Engineer: The target is the PF13338 domain protein from Bifidobacterium longum, possibly a single domain of it: MNRLRDMDTGFGVHVYRKPDLALVLGETGQRLDRTLSSLVAANVLVRAARGVYAFAWSAHLGEATLHTVARRLRPRQLVWESLESALSRWGVISQIPVDRVTFMTTGREGLAVTPYGTIEFTHCALDWSRILPNLVPRDGGMTPLASKRWAYRDLKATGRNLDLVDMDELENDDGWE

The starting minibinder is: FKNFEEFMNKKWKELLKKIVKAIKELKKTKDPEEVKKEVDKIVEEFFDLYDSYFEKVVRRVFR

In silico complex, binder last:
């Protein structure tokens, strides 16, 4: 408890992979597993996804929590918001589920349902050098956001929901350029 | 140092600028595979920094 609170208030860390908690708690192996199970049962940690935990009393819980869980689920991979949720932020798709964020990743695809929302990963096979110039960095623990045109490029590569795209808004260069 | 996530986000932004510049300069004299290798190296160095800095913070706080 005290170490998790110190990491939260002192350093802004509230979402952990299991190896991160081994370092913070000073435990490994079966002892760590027992401690994590106990902290989850006591509602000190929330098991957000497989191998990913959130500090339940964090002052930083918010929109970025789901994005941080997504990054923890794909260590050493790129994770960026793209596809329908990114196009909605750009005003190109008008209706998406409120509690679902569509991510692209250079890691494995998949769906993760968490207490903080649903993470949808789609795999991107492009080299990092092709992807990175098209991402807009964000503050506050949010993943990078695909530019409007790159989010459409990502969606087009999937072949899904293209009928939801407002092509007039996609081609509109106001304010964002 | 007051917020690990904010510090790493600043480093990420610096990395993006470095990558854009590297792509421009390397395309002048290098083939696409060399550009890929250089960008991959920069990104891998960032991931290494992330892991090592997290450990450094934890060790200093909880000695």
């Amino acid at each position: 408890m005290n170490r998790l609170r110190d990491m939260d208030t002192g350093f802004g860390v509230h979402v952990y992979r299991k190896p991160d908690l081994a370092l913070v708690l000073g435990e490994t192996g079966q002892r760590l597993d027992r401690t994590l199970s106990s902290l989850v049962a006591a509602n000190v940690l929330v098991r957000a996804a497989r191998g990913v935990y959130a500090f339940a009393w964090s002052a930083h819980l918010g929109e970025a929590t789901l994005h941080t869980v997504a990054r923890r689920l794909r260590p050493r991979q790129l994770v960026w918001e793209s596809l329908e949720s990114a196009l909605s932020r750009w005003g190109v798709i008008s209706q998406i589920p409120v509690d679902r964020v569509t991510f692209m990743t250079t890691g494995r695809e998949g769906l993760a349902v968490t207490p903080y929302g649903t993470i949808e990963f789609t795999h991107c096979a492009l080299d990092w050098s092709r992807i990175l110039p098209n991402l807009v960095p964000r503050d506050g623990g949010m993943t990078p956001l695909a530019s409007k045109r790159w989010a459409y490029r990502d969606l087009k590569a999937t072949g899904r929901n293209l009928d939801l795209v407002d092509m007039d808004e996609l081609e509109n260069d106001d304010g964002w350029e | 140092f007051k917020n690990f996530e904010e510090f790493m986000n600043k480093k990420w932004k610096e990395l993006l600028k470095k990558i854009v510049k590297a792509i421009k300069e390397l395309k002048k004299t290098k083939d696409p595979e060399e550009v890929k290798k250089e960008v991959d190296k920069i990104v891998e160095e960032f991931f290494d920094l992330y892991d090592s800095y997290f450990e450094k913070v934890v060790r200093r706080v909880f000695r």

Analyst: All structures and effects on binding here are computed predictions, not measurements.

Engineer: Rank the binder replacements K13V, I19N and F47E against the starting design. Which binds more strongly?

Analyst: The starting design, by a large predicted margin, so it remains the current lead. In helix 1, V13 loses the salt bridge to target D139, and N19 leaves target L132. In helix 2, E47 still reaches target R76 but gives up the phenyl ring's contacts with Q77 and W128. The pose shifts, plausibly because both helices lose anchors.

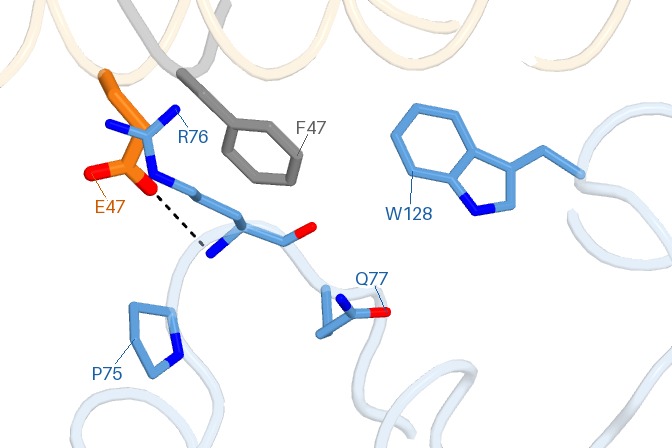
F47E near target R76, Q77 and W128, with the old side chain gray, the new one orange and target residues blue. Here and below, any dashes link polar atoms that lie close in one sampled model; some don't hold up in repeat predictions, and the text doesn't count them.

Engineer: Do F1W, N9K and W12I weaken or strengthen binding?

Analyst: They greatly weaken predicted binding. W1 keeps contact with target F11, but K9 loses the hydrogen bonds to target R138 and D139. I12 no longer reaches target L78, L132 or P144, a nonpolar patch that probably needs a larger side chain.

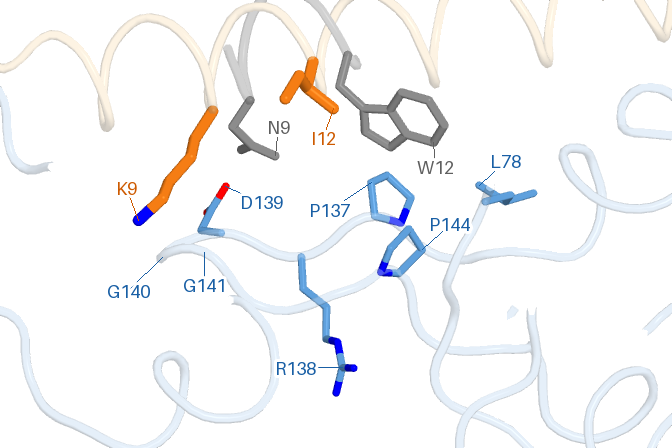
N9K and W12I with target L78, R138, D139 and P144.

Engineer: Can K36H with D48Q be regarded as beneficial?

Analyst: No, the pair is predicted to be detrimental. H36 still touches target D127, while neutral Q48 loses the salt bridge to target R76. Both replacements probably reduce charge complementarity in helix 2.

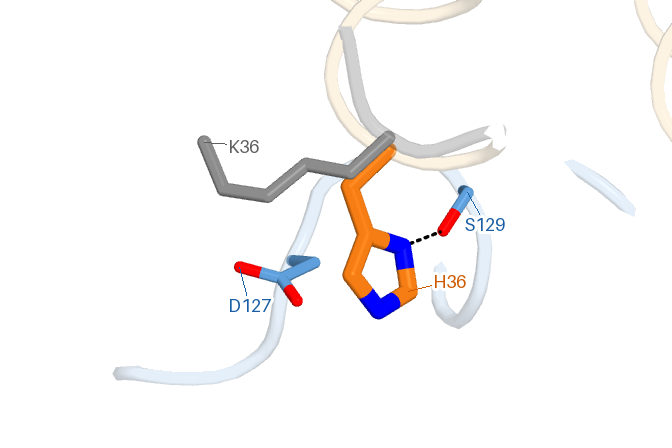
K36H beside target D127 and S129.

Engineer: Tell me whether the F4Y, D51Q, V61W variant gains or loses affinity.

Analyst: Neither; predicted affinity is about unchanged, and the current lead stays. Y4 keeps the backbone hydrogen bond to target F11. Q51 gives up a salt bridge to target R76, while the larger W61 adds contact with target D6. These effects may be small or may cancel.

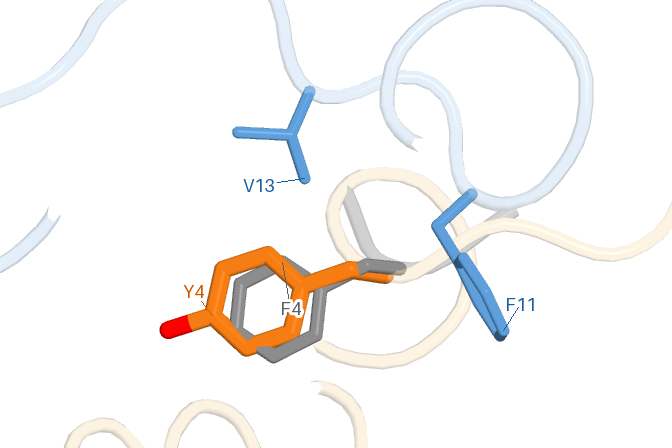
F4Y beside target F11 and V13.

Engineer: With F1I, F47Y and F54K, would you call the binder stronger or weaker?

Analyst: Far weaker in the prediction, with no reliable placement from which to read new contacts. Binder F54 normally rests against target M7, D20 and L23, and a charged lysine may suit that partly nonpolar surface poorly, but the other replacements could matter as much.

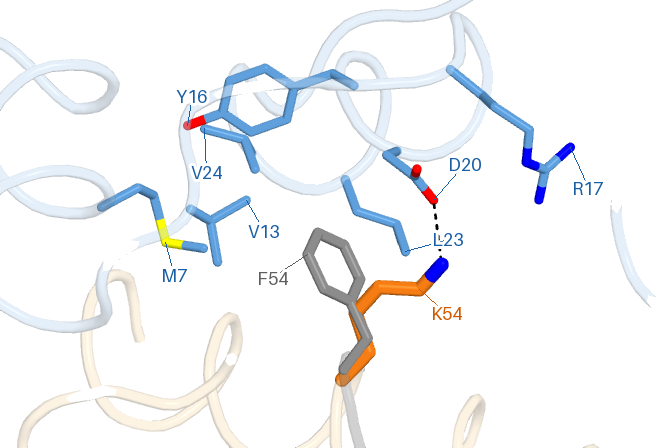
F54K with target M7, D20 and L23.

Engineer: Rank E5D with V43S against the current lead.

Analyst: The current lead is predicted to bind more strongly. The shorter D5 loses the salt bridge to target R72 and lies against G140 and G141. Small, polar S43 still touches target W128, but binder D40 and E44 lose that ring, suggesting a looser fit around it.

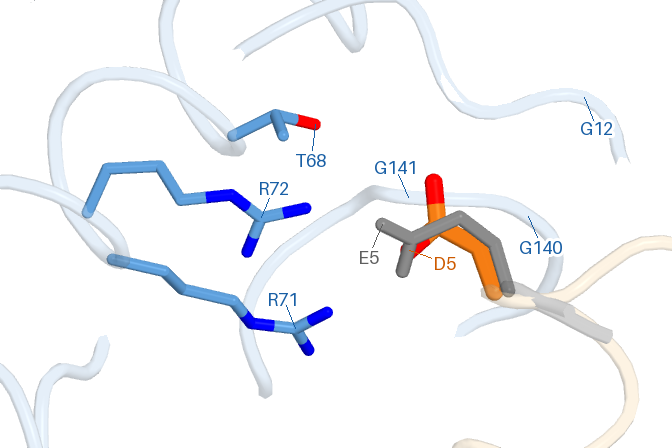
E5D with target R72, G140 and G141.

Engineer: Do F1M, A22K and I42M weaken or strengthen binding?

Analyst: They strengthen predicted binding, and all carry forward into the current lead. The contacts don't explain why. M1, in the opening loop, only grazes target G10 and F11, and helical positions 22 and 42 have no lasting target contact before or after.

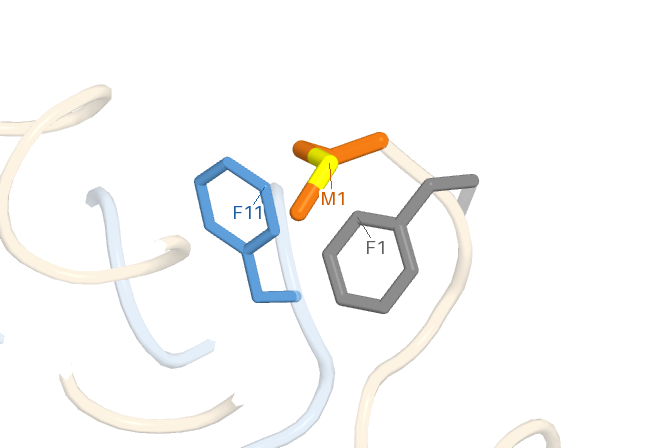
F1M beside target F11.

Engineer: Can F4Y with R60K be considered beneficial?

Analyst: No, it looks inconsequential in the prediction and is not kept. Y4 preserves the backbone hydrogen bond to target F11 and the contact with V13, so the extra hydroxyl seems tolerated. K60 loses only a glancing contact with target F11.

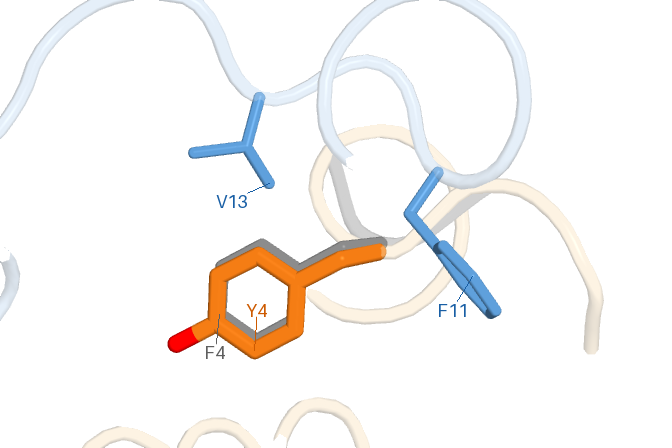
F4Y with target F11 and V13.

Engineer: Does the F47W, F54Y variant gain or lose affinity?

Analyst: It loses a great deal of predicted affinity. Y54 keeps the same target partners, but W47 loses target Q77, W128 and its hydrogen bond to R76. Binder E44 also loses its salt bridge to target R76. The bulkier ring may fit poorly here, so being aromatic is apparently not enough.

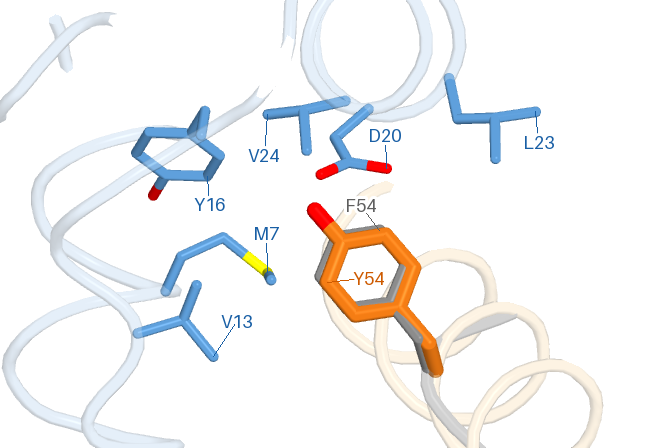
F54Y with target M7, D20 and L23.

Engineer: Would K13M, L16E and V39A make a stronger or weaker binder?

Analyst: Much weaker, as modelled. M13 cannot form the salt bridge to target D139. E16 loses target P137 and puts a charge beside nonpolar L132, which is probably costly. In helix 2, the smaller A39 no longer reaches target W128.

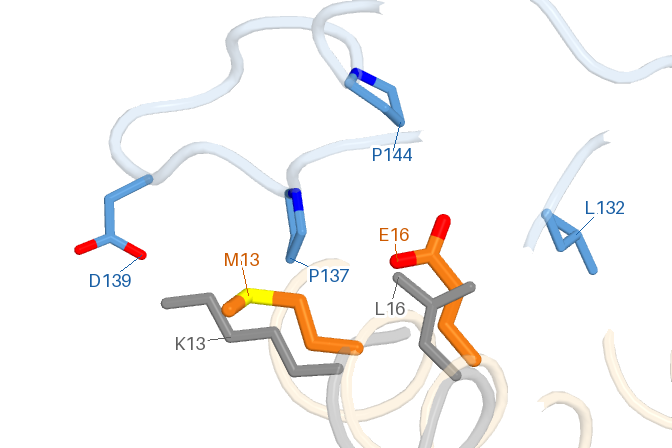
L16E and K13M with target L132, P137 and D139.

Engineer: How does K36E with F47L rank against the current lead?

Analyst: The current lead has the stronger predicted binding. E36 puts a negative charge near target D127, where repulsion is likely. L47 keeps the backbone hydrogen bond to target R76 but, lacking the flat ring, misses Q77 and W128.

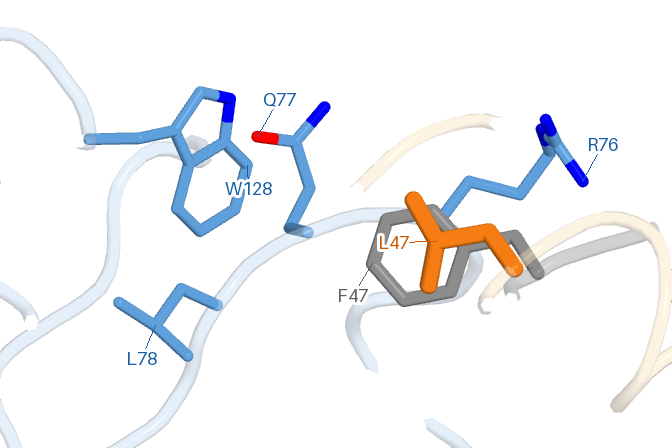
F47L with target R76, Q77 and W128.

Engineer: Do N3F, I19M and R60I weaken or strengthen binding?

Analyst: They are predicted to weaken it, though the contacts give no clear reason. F3 in the opening loop sits more closely against target F11, G12 and H60, M19 keeps target L132, and I60 still only brushes target F11. Binder W12 does lose target P144.

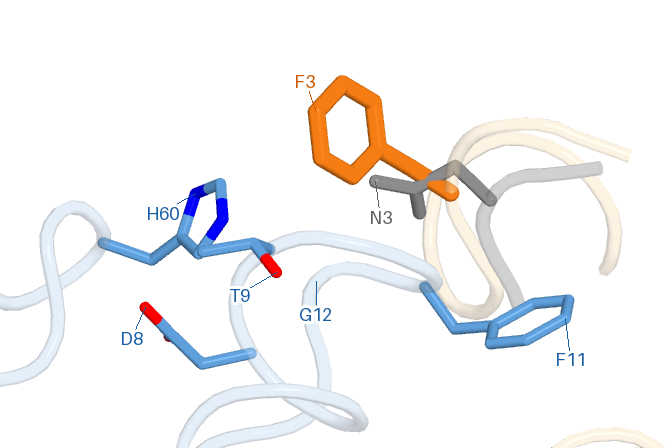
N3F with target F11, G12 and H60.

Engineer: Can N9D, P32E and V39L be regarded as beneficial?

Analyst: No, together they are predicted to be detrimental. D9 gains a salt bridge to target R71 and hydrogen bonds to the G140 and G141 backbone, but sits near the like-charged D139. Position 32 stays clear of the target. L39 loses target W128, as A39 does, hinting that valine's shape suits that spot.

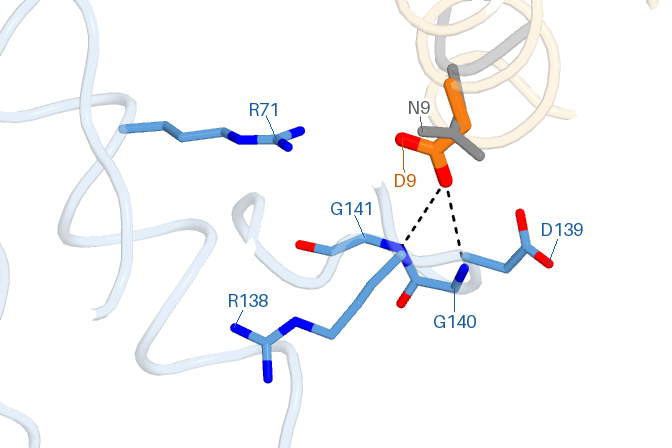
N9D with target R71, D139, G140 and G141.

Engineer: Tell me whether N9D with V58M gains or loses affinity.

Analyst: It gains predicted affinity, and both replacements join the current lead. D9 again bonds to the backbone of target G140 and G141, despite nearby D139. The longer, flexible M58 keeps target M7, L23 and V24 and adds V13, Y16 and D20, while binder F54 moves toward target R72. Fuller packing is a plausible reason, though neither replacement appears alone.

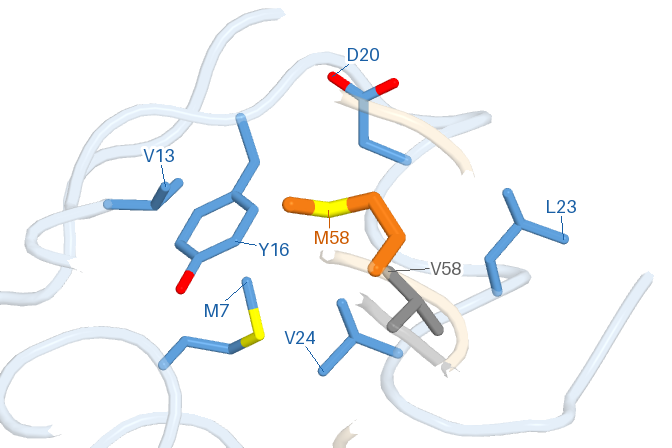
V58M with target M7, V13, Y16, D20, L23 and V24.

Engineer: Would I23H, E44D and M58V give a stronger or weaker binder?

Analyst: A far weaker one, by prediction. H23 stays against target P133, though with a more polar side chain, and D44 keeps its salt bridge to target R76. V58 gives up target V13, Y16 and D20, consistent with methionine filling that site better.

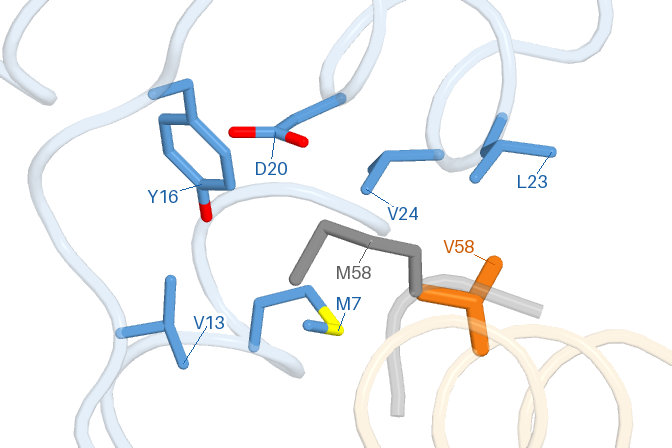
M58V with target V13, Y16, D20 and L23.

Engineer: Rank N3L, V57L and M58V against the current lead.

Analyst: The current lead is expected to bind more strongly. L3 settles against target F11 and H60, but L57 loses target M7, and V58 again falls short of target V13, Y16 and D20. Reduced packing by the end of helix 2 probably accounts for the drop.

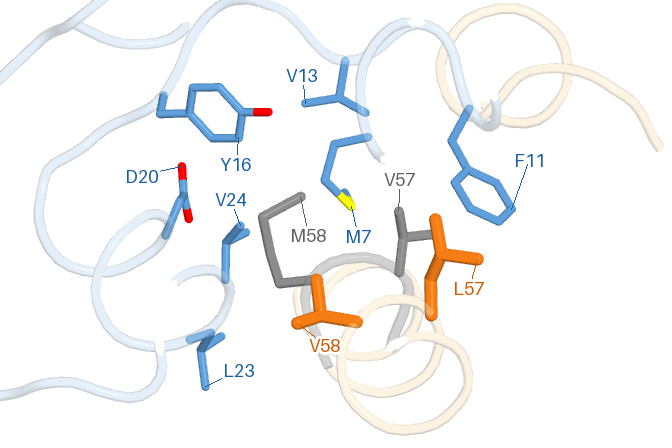
M58V and V57L with target M7, F11, V13, Y16 and D20.

Engineer: Do N3L and E44D weaken or strengthen binding?

Analyst: Neither; predicted binding is steady, so the current lead stays. L3 rests on target F11, and the shorter D44 still reaches target R76 and W128. This suggests that the two preceding losses come mainly from their other replacements.

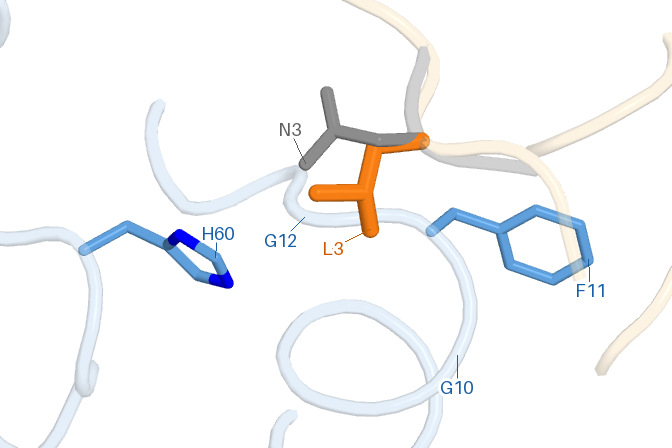
N3L with target F11, G12 and H60.

Engineer: Can V20I with V43T be considered beneficial?

Analyst: No, the pair is predicted to make little difference and is not kept. Position 20 remains out of steady contact with the target. T43 still sits against target W128, perhaps because threonine keeps the branched shape that valine has and serine lacks.

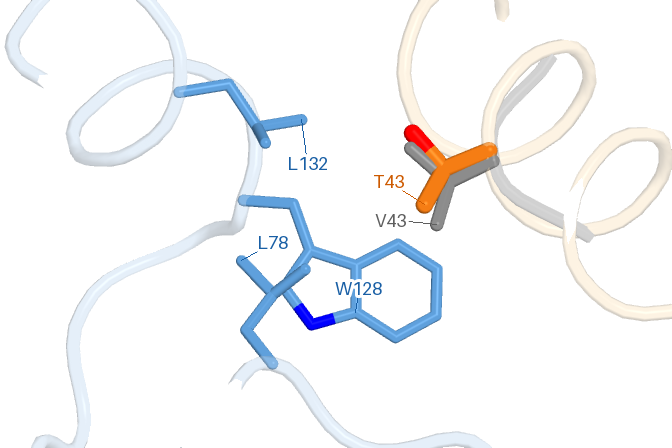
V43T with target L78, W128 and L132.

Engineer: Which design comes out best overall?

Analyst: The one carrying F1M, N9D, A22K, I42M and V58M, predicted to bind more strongly than the start: MKNFEEFMDKKWKELLKKIVKKIKELKKTKDPEEVKKEVDKMVEEFFDLYDSYFEKVMRRVFR

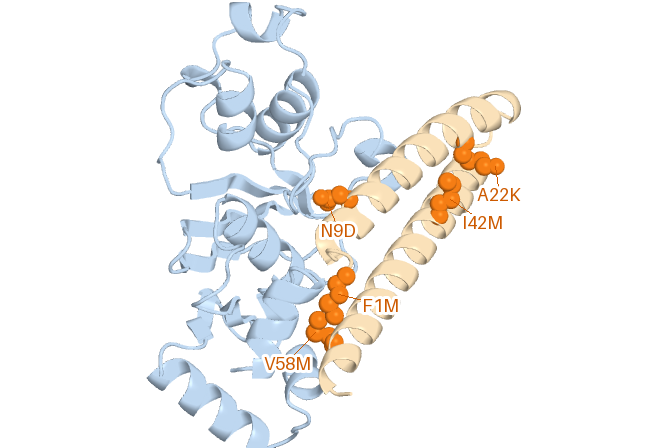
The final complex, with the target pale blue, the binder pale orange and side chains that differ from the start as orange spheres.

Engineer: What does this target want from a binder?

Analyst: The replacements come in groups, so each preference is an inference. In helix 1, the predictions favor a large aromatic W12 and nonpolar L16, I19 and I23 across target L78, L132, P133, P137 and P144. They favor E5 against target R71 and R72, K13 against target D139, and accept D9 beside the target's glycine loop.

In helix 2, they favor compact, branched side chains at 39 and 43 around target W128, phenylalanine at 47, and acids at 44 and 48 facing target R76. Further along, they favor F54, V57 and a long, nonpolar M58 over the patch around target M7, V13 and L23.

The predictions disfavor shrinking W12, putting charges in place of nonpolar anchors, placing an acid at 36 beside target D127, and replacing F47, since every alternative tried belongs to a variant with weaker predicted binding.